The starting design is a 63-residue minibinder that lays two helices and their flanking loops against a DUF2459 domain-containing protein from Bacillota.

Target sequence: MKKHRIYILLTHSGSLLAKCINFYTKEPYTHVSIAFDEELKELYSFGRLRPNNPIIGGFVKEDIKNGTYARFPETRCALYSLDISERQYKRLLRELEKFKRNQQKYRYNLLGLLGVAINYPIERKYNYFCSQFVSSLLKNSGIKLIDKPTALTAPKDFRECRQLNLIYEGKLRNYYLSNHTFNHTLVENN

Starting binder: DDDDFDDLDEEERLFLAIMMRIARMIIALARSDDDDDDDDSKKLRKSLMSIFFKTLALMFNVS

Predicted starting complex, target first:
């Protein structure tokens, strides 16, 4: 039976403000994305639509080389892999395509963040926060990882998920540089 | 001149209003002088601070 590998990326920008908030909340990662390749070229989430505006967000394809991640070179991450069936993979791609086709309709679920904080699920048709999006995408594809409502799912739930295989933890920039070298080294090592 | 904030939709504006109200409530509760008979006031302040900073942490992600 052929398996397909997908990836879940947890990140933290490492800014001074984020470190202070992280210390208070004790959460090491505040953002989650899903990727369909090990090089993170097909990386998706809900996030800022405008780099300087933390309020206006929506469905985005993230770019680890340029854009927002280039502006925060000290970004730390934890990268996980998951092997899924071909049926699950095809469903996952079909669900992702719905977001791509309707990208302009989606906005960030800011009220949903308050919902997480008070343990009350707030769901709106075209509004997702990052962990809600990834959890919804997986659930609608028949991938059962987190036993919580998607609107109450936070990045830590992925970090605590035993089904996910940790393949890298460290600076995101170092993973990108290593991945260029890694492709060459992998061929030589095995 | 904050042109980016003029483009907020109705839910984004509501979110900001709620966050500002929570912040004002935290400040008001902190301005209550040290009164050890206000255990409920201390619990409320801690709860509001938790909500406020947890929400901010989720907002200040990359992307």

All structures and changes in binding described here are predictions, not measurements.

Acidic residues near the binder's N-terminus form salt bridges with target Arg50, Arg107 and Arg124. Binder Phe15 in helix 1, with Thr55 and Leu58 in helix 2, covers a hydrophobic patch of target Leu110, Leu111, Leu113 and Leu114. The binder's C-terminal loop runs past target His31 and Arg48.

## Candidate 1

With methionine in place of Leu8, arginine in place of Glu12 and alanine in place of Met19, the modelled interface deteriorates sharply. In the starting design, Leu8 rests on target Ile55 and Ile56, Glu12 pairs with target Arg107, and Met19 touches target Leu114. The candidate cannot be placed reliably. Repulsion between the arginines and lost hydrophobic bulk are plausible causes, but the substitutions cannot be judged separately. The starting design remains the baseline.

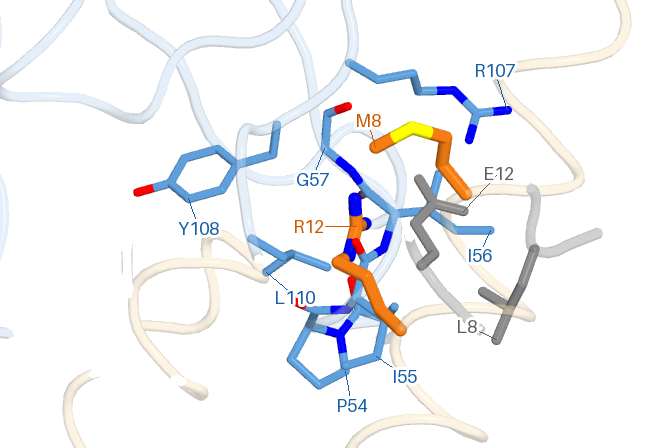
Arginine in place of Glu12 and methionine in place of Leu8, overlaid on the earlier pose near target Ile55, Ile56 and Arg107, with old side chains gray, new ones orange and target residues blue. Each close-up shows one of several predicted models, with close polar atoms joined by dashes; the text goes by what most predictions agree on, which may be fewer bonds.

## Candidate 2

Methionine in place of Leu58, together with tyrosine in place of Val62, is predicted to be beneficial. Met58 keeps the contacts with target Leu113 and Pro155 and also reaches Phe129, perhaps because its unbranched chain extends farther. In the terminal loop, Tyr62 trades target Ser13, Thr68 and Tyr69 for His31, Gly47 and Arg48, and hydrogen-bonds to the Pro54 backbone. Either substitution could explain the gain, and both enter the baseline.

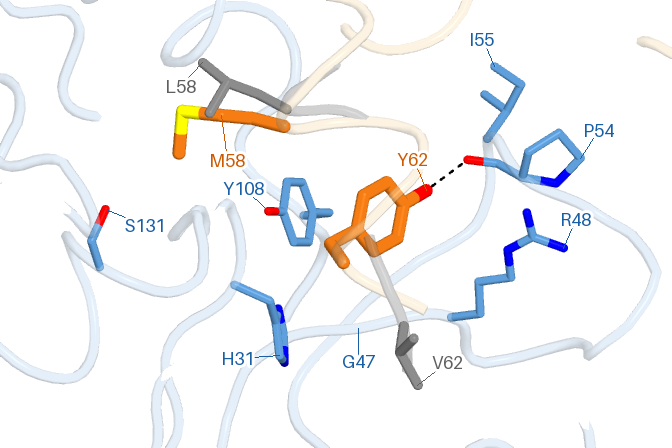
Tyrosine in place of Val62 and methionine in place of Leu58 near target His31, Arg48 and Pro54, with the old binder overlaid on the new pose.

## Candidate 3

Glutamate in place of Asp39 is predicted to be neutral. Neither side chain at this helix 2 position holds a lasting contact with the target, and the charge is conserved. Binder Asp4 gains a salt bridge to target Arg50 without evident benefit, and the baseline stands.

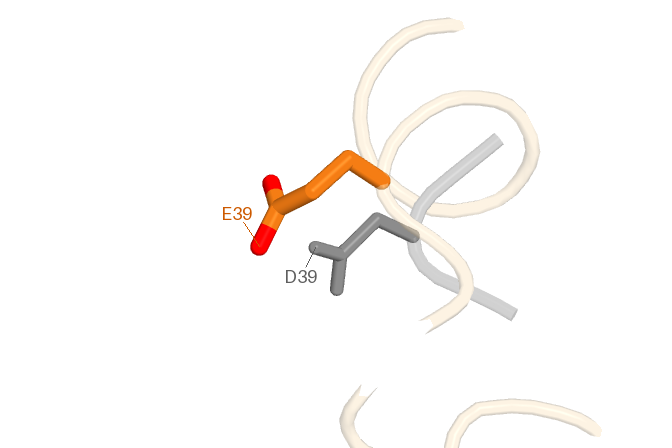
Glutamate in place of Asp39, with no target residue near enough to draw.

## Candidate 4

Predicted affinity decreases with isoleucine in place of Thr55. The larger side chain keeps target Leu113 and Leu114 and adds Ala117, but binder Phe15 loses target Leu114 and binder Ile51 loses target Ile118. Extra bulk here may push neighboring side chains off the patch. Thr55 stays.

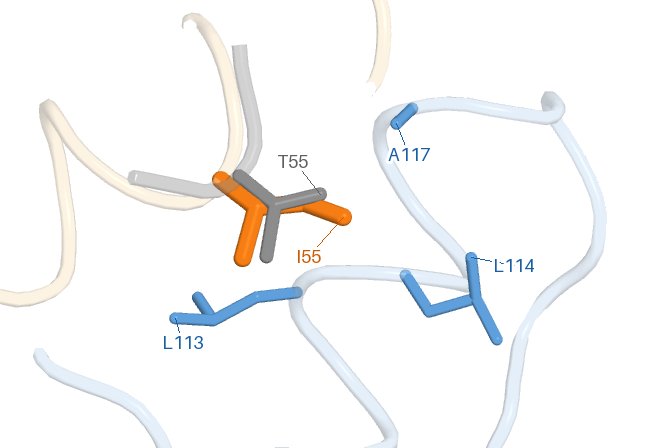
Isoleucine in place of Thr55, beside target Leu113, Leu114 and Ala117.

## Candidate 5

Histidine in place of Phe15 and tryptophan in place of Tyr62 are together computed to be strongly unfavorable. No dependable pose emerges. Phe15 normally lies among target Leu110, Leu111 and Leu114, where a polar imidazole probably fits poorly, while tryptophan may be too bulky for the tyrosine's site. Neither is kept.

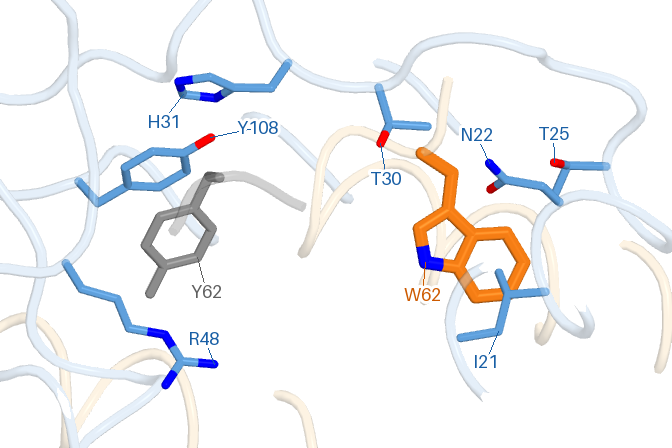
Tryptophan in place of Tyr62, overlaid on the earlier pose near target Thr30, His31 and Arg48.

## Candidate 6

With histidine in place of Leu8 and tyrosine in place of Phe15, predicted affinity decreases steeply. The binder's position is again uncertain. Both substitutions bring polar groups to hydrophobic contacts, Leu8's with target Ile55 and Ile56 and Phe15's with the leucine patch. Burying those groups may be costly, though either could dominate. The baseline is unchanged.

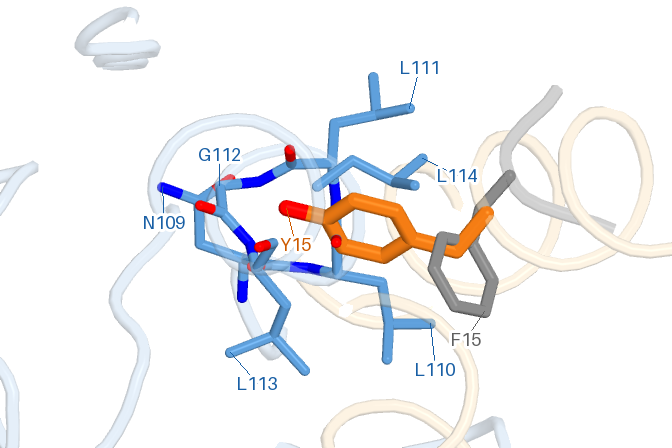
Tyrosine in place of Phe15, overlaid on the earlier pose near target Leu110, Leu111 and Leu114.

## Candidate 7

Arginine in place of Met59 is predicted to be highly deleterious. In the baseline, this loop methionine lies against target Pro54 and Ile55. Arginine hydrogen-bonds to their backbones and contacts target Tyr108, Leu110 and Leu113. Meanwhile, binder Asp9 and Glu12 lose their salt bridges to target Arg107, and binder Asp7 loses its packing against target Arg50. The new bonds apparently cannot repay these losses and the cost of a charge among leucines. Met59 stays.

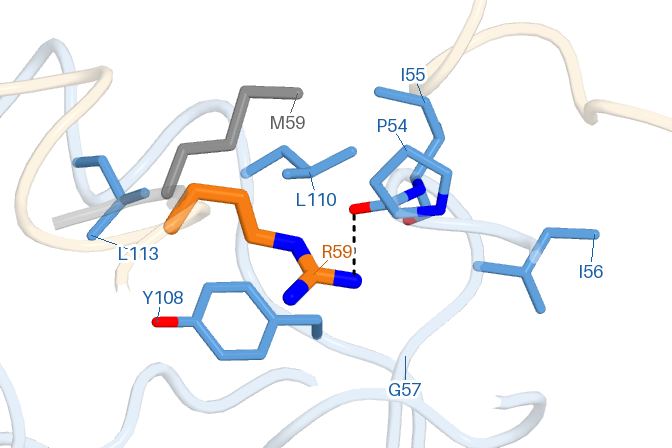
Arginine in place of Met59, among target Pro54, Ile55, Tyr108 and Leu110.

## Candidate 8

The substitutions are alanine in place of Thr55, lysine in place of Met59 and valine in place of Tyr62, and the modelled interface deteriorates severely. Ala55 only grazes target Leu113 and Leu114, while Val62 meets target Ser13, His31 and Tyr69. Lys59 behaves much like arginine, bonding to the target Pro54 backbone as the same Arg107 salt bridges disappear. That repetition implicates positive charge at position 59 without clearing the other substitutions. None is retained.

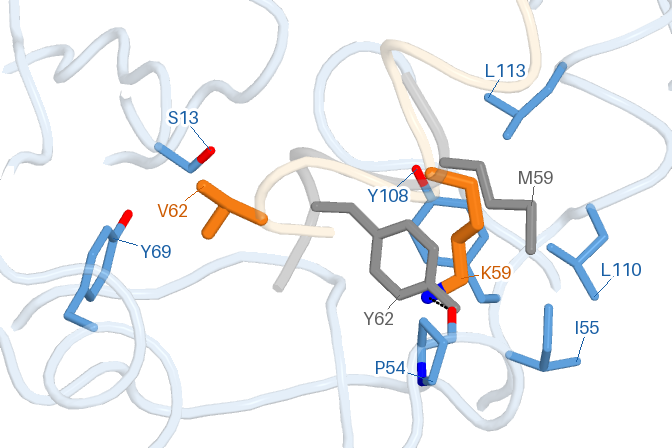
Valine in place of Tyr62 and lysine in place of Met59, near target Ser13, Pro54, Tyr69 and Tyr108.

## Candidate 9

On its own, valine in place of Tyr62 leaves predicted affinity about the same. Valine touches target His31 and Thr68 and gives up the hydrogen bond to target Pro54, which therefore seems dispensable. Since this candidate differs from the start only by Met58, the methionine probably accounts for the gain in candidate 2. The baseline keeps Tyr62.

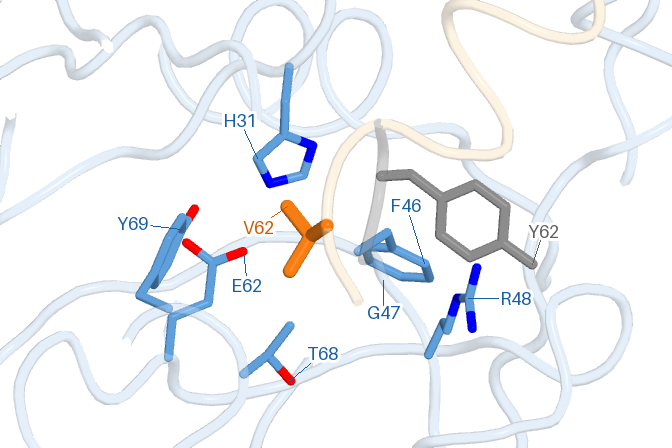
Valine in place of Tyr62, near target His31, Arg48 and Thr68.

## Candidate 10

With aspartate in place of Glu11, lysine in place of Arg13 and valine in place of Tyr62, the modelled interface improves. In helix 1, the shorter Asp11 keeps the salt bridge to target Arg124, the hydrogen bond to Asn127 and the contact with Leu111. Neither residue at binder position 13 engages the target steadily, and here Val62 does not either. Valine's neutrality alone points toward the helix 1 substitutions, but the contacts do not explain the gain. All three join the baseline.

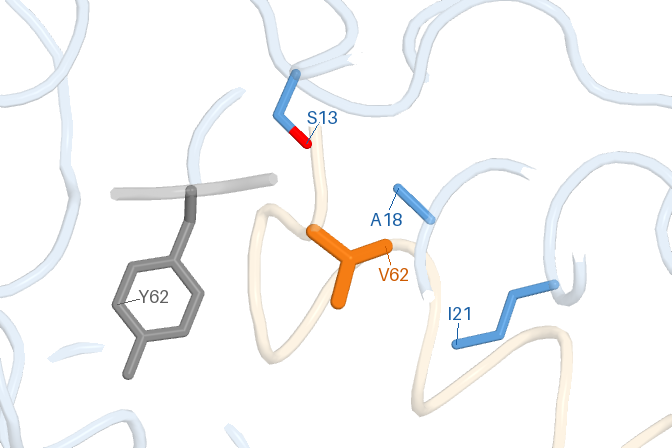
Valine in place of Tyr62 near target Ser13, Ala18 and Ile21, with the old binder overlaid on the new pose.

## Candidate 11

Isoleucine in place of both Phe15 and Lys46 is computed to be very unfavorable. The model finds no convincing placement. Lys46, in helix 2, only brushes target Tyr24, whereas Phe15 spans the leucine patch, making the lost ring the likelier cause. If so, hydrophobicity alone is insufficient at position 15, and size or shape matters too. The baseline holds.

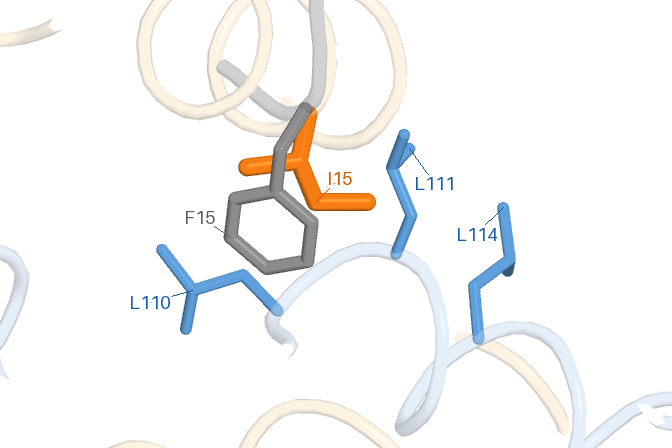
Isoleucine in place of Phe15, with target Leu110, Leu111 and Leu114.

## Candidate 12

Valine in place of Thr55 is predicted to be neutral. It touches the same target Leu113 and Leu114, although binder Asp11 loses its hydrogen bond to target Asn127. Valine resembles threonine in shape but lacks the hydroxyl, so, given the result with isoleucine, size appears to matter more here than polarity. Thr55 is retained.

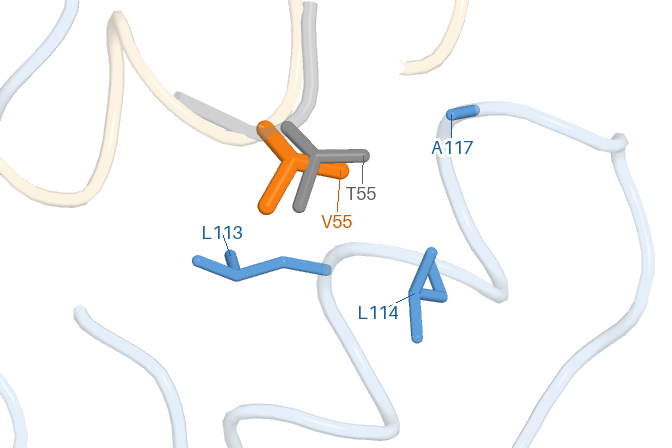
Valine in place of Thr55, beside target Leu113, Leu114 and Ala117.

## Candidate 13

Alanine in place of both Ser50 and Leu56 makes little difference to predicted affinity. Before and after, these helix 2 positions only skim target Tyr24 and Ile21, respectively, suggesting that they contribute little. Hydrogen bonds from binder Asp11 to target Asn127 and binder Ala57 to target Thr30 disappear without clear cost. The pair is not adopted.

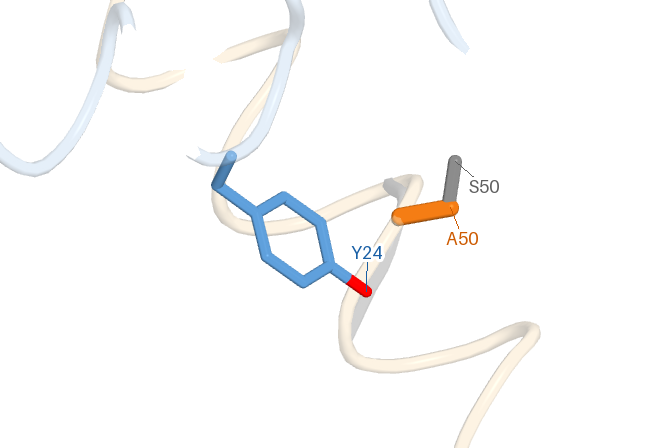
Alanine in place of Ser50, beside target Tyr24.

## Candidate 14

With leucine in place of Phe60, the modelled interface neither improves nor deteriorates appreciably. The baseline's loop phenylalanine leans on target Pro54. Leucine instead meets target Leu17, and its backbone hydrogen-bonds to target Arg48. This looks like an even trade, and Phe60 remains.

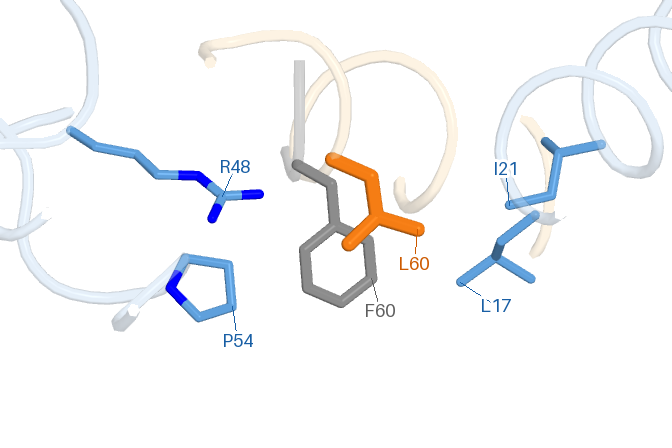
Leucine in place of Phe60, near target Leu17, Arg48 and Pro54.

## Candidate 15

Glutamine in place of Glu12, valine in place of Lys54 and leucine in place of Asn61 are jointly predicted to be deleterious. Gln12 still touches target Ile55 but, being uncharged, loses the salt bridge to Arg107. Binder Asp7 also releases target Arg50, and binder Leu8 leaves target Ile55. Val54 settles against target Ala117, while Leu61 makes only glancing contact with target Thr30. Loosening of the acidic segment is a plausible cause, though no substitution is isolated. None is carried forward.

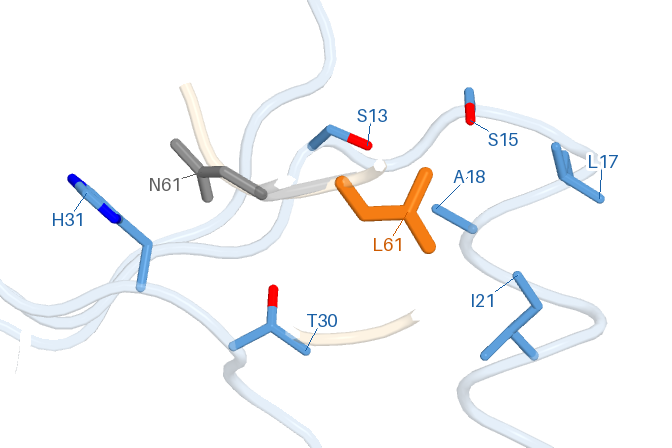
Leucine in place of Asn61, near target Ile21, Thr30 and His31.

## Candidate 16

With proline in place of Phe60, predicted affinity increases. Where phenylalanine rests on target Pro54 alone, proline also nestles against Gly47, Arg48, Tyr108 and Leu110, and its backbone hydrogen-bonds to Arg48. Binder Met58 additionally reaches target Ala154. Leucine makes that backbone bond without benefit, so the gain more likely reflects proline's compact fit or its restraint of the loop. Pro60 is adopted.

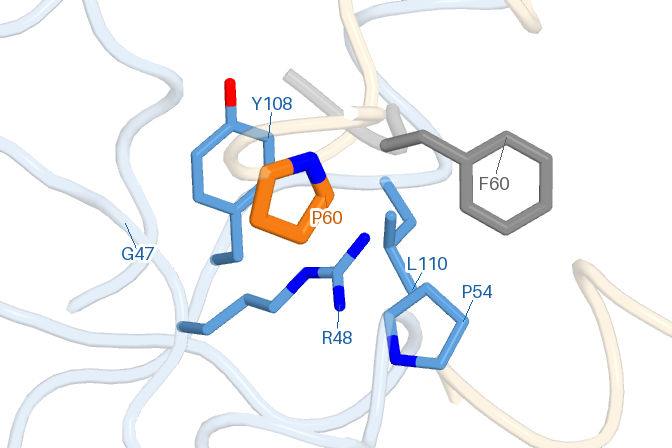
Proline in place of Phe60 among target Gly47, Arg48, Pro54, Tyr108 and Leu110, with the old binder overlaid on the new pose.

## The resulting design

Candidate 16 is the best overall, with a confidently modelled interface computed to be far more favorable than the starting one. It carries Asp11, Lys13, Met58 and Pro60, with position 62 back at valine.

Final binder: DDDDFDDLDEDEKLFLAIMMRIARMIIALARSDDDDDDDDSKKLRKSLMSIFFKTLAMMPNVS

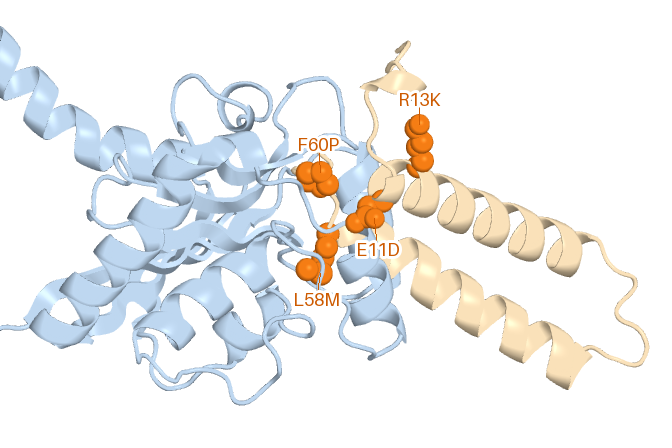
The final complex, with the target pale blue, the binder pale orange and side chains that differ from the start as orange spheres.

The predictions favor a binder that covers the target's leucine patch with closely fitted side chains. That means phenylalanine at position 15, although its replacements are only tested alongside other substitutions, and threonine or valine rather than isoleucine at 55. Methionine at 58 reaches toward target Phe129, proline at 60 fits among target Arg48, Pro54 and Tyr108, and leucine at 8 covers target Ile55 and Ile56.

Around this core, they favor acidic side chains at binder positions 7, 9, 11 and 12, facing target Arg50, Arg107 and Arg124. Binder positions 39, 50 and 56 tolerate the substitutions tried, and 62 accepts valine or tyrosine. The predictions argue against removing the negative charge at 12, putting polar groups at 8 and 15, and, most directly, placing a positive charge at 59.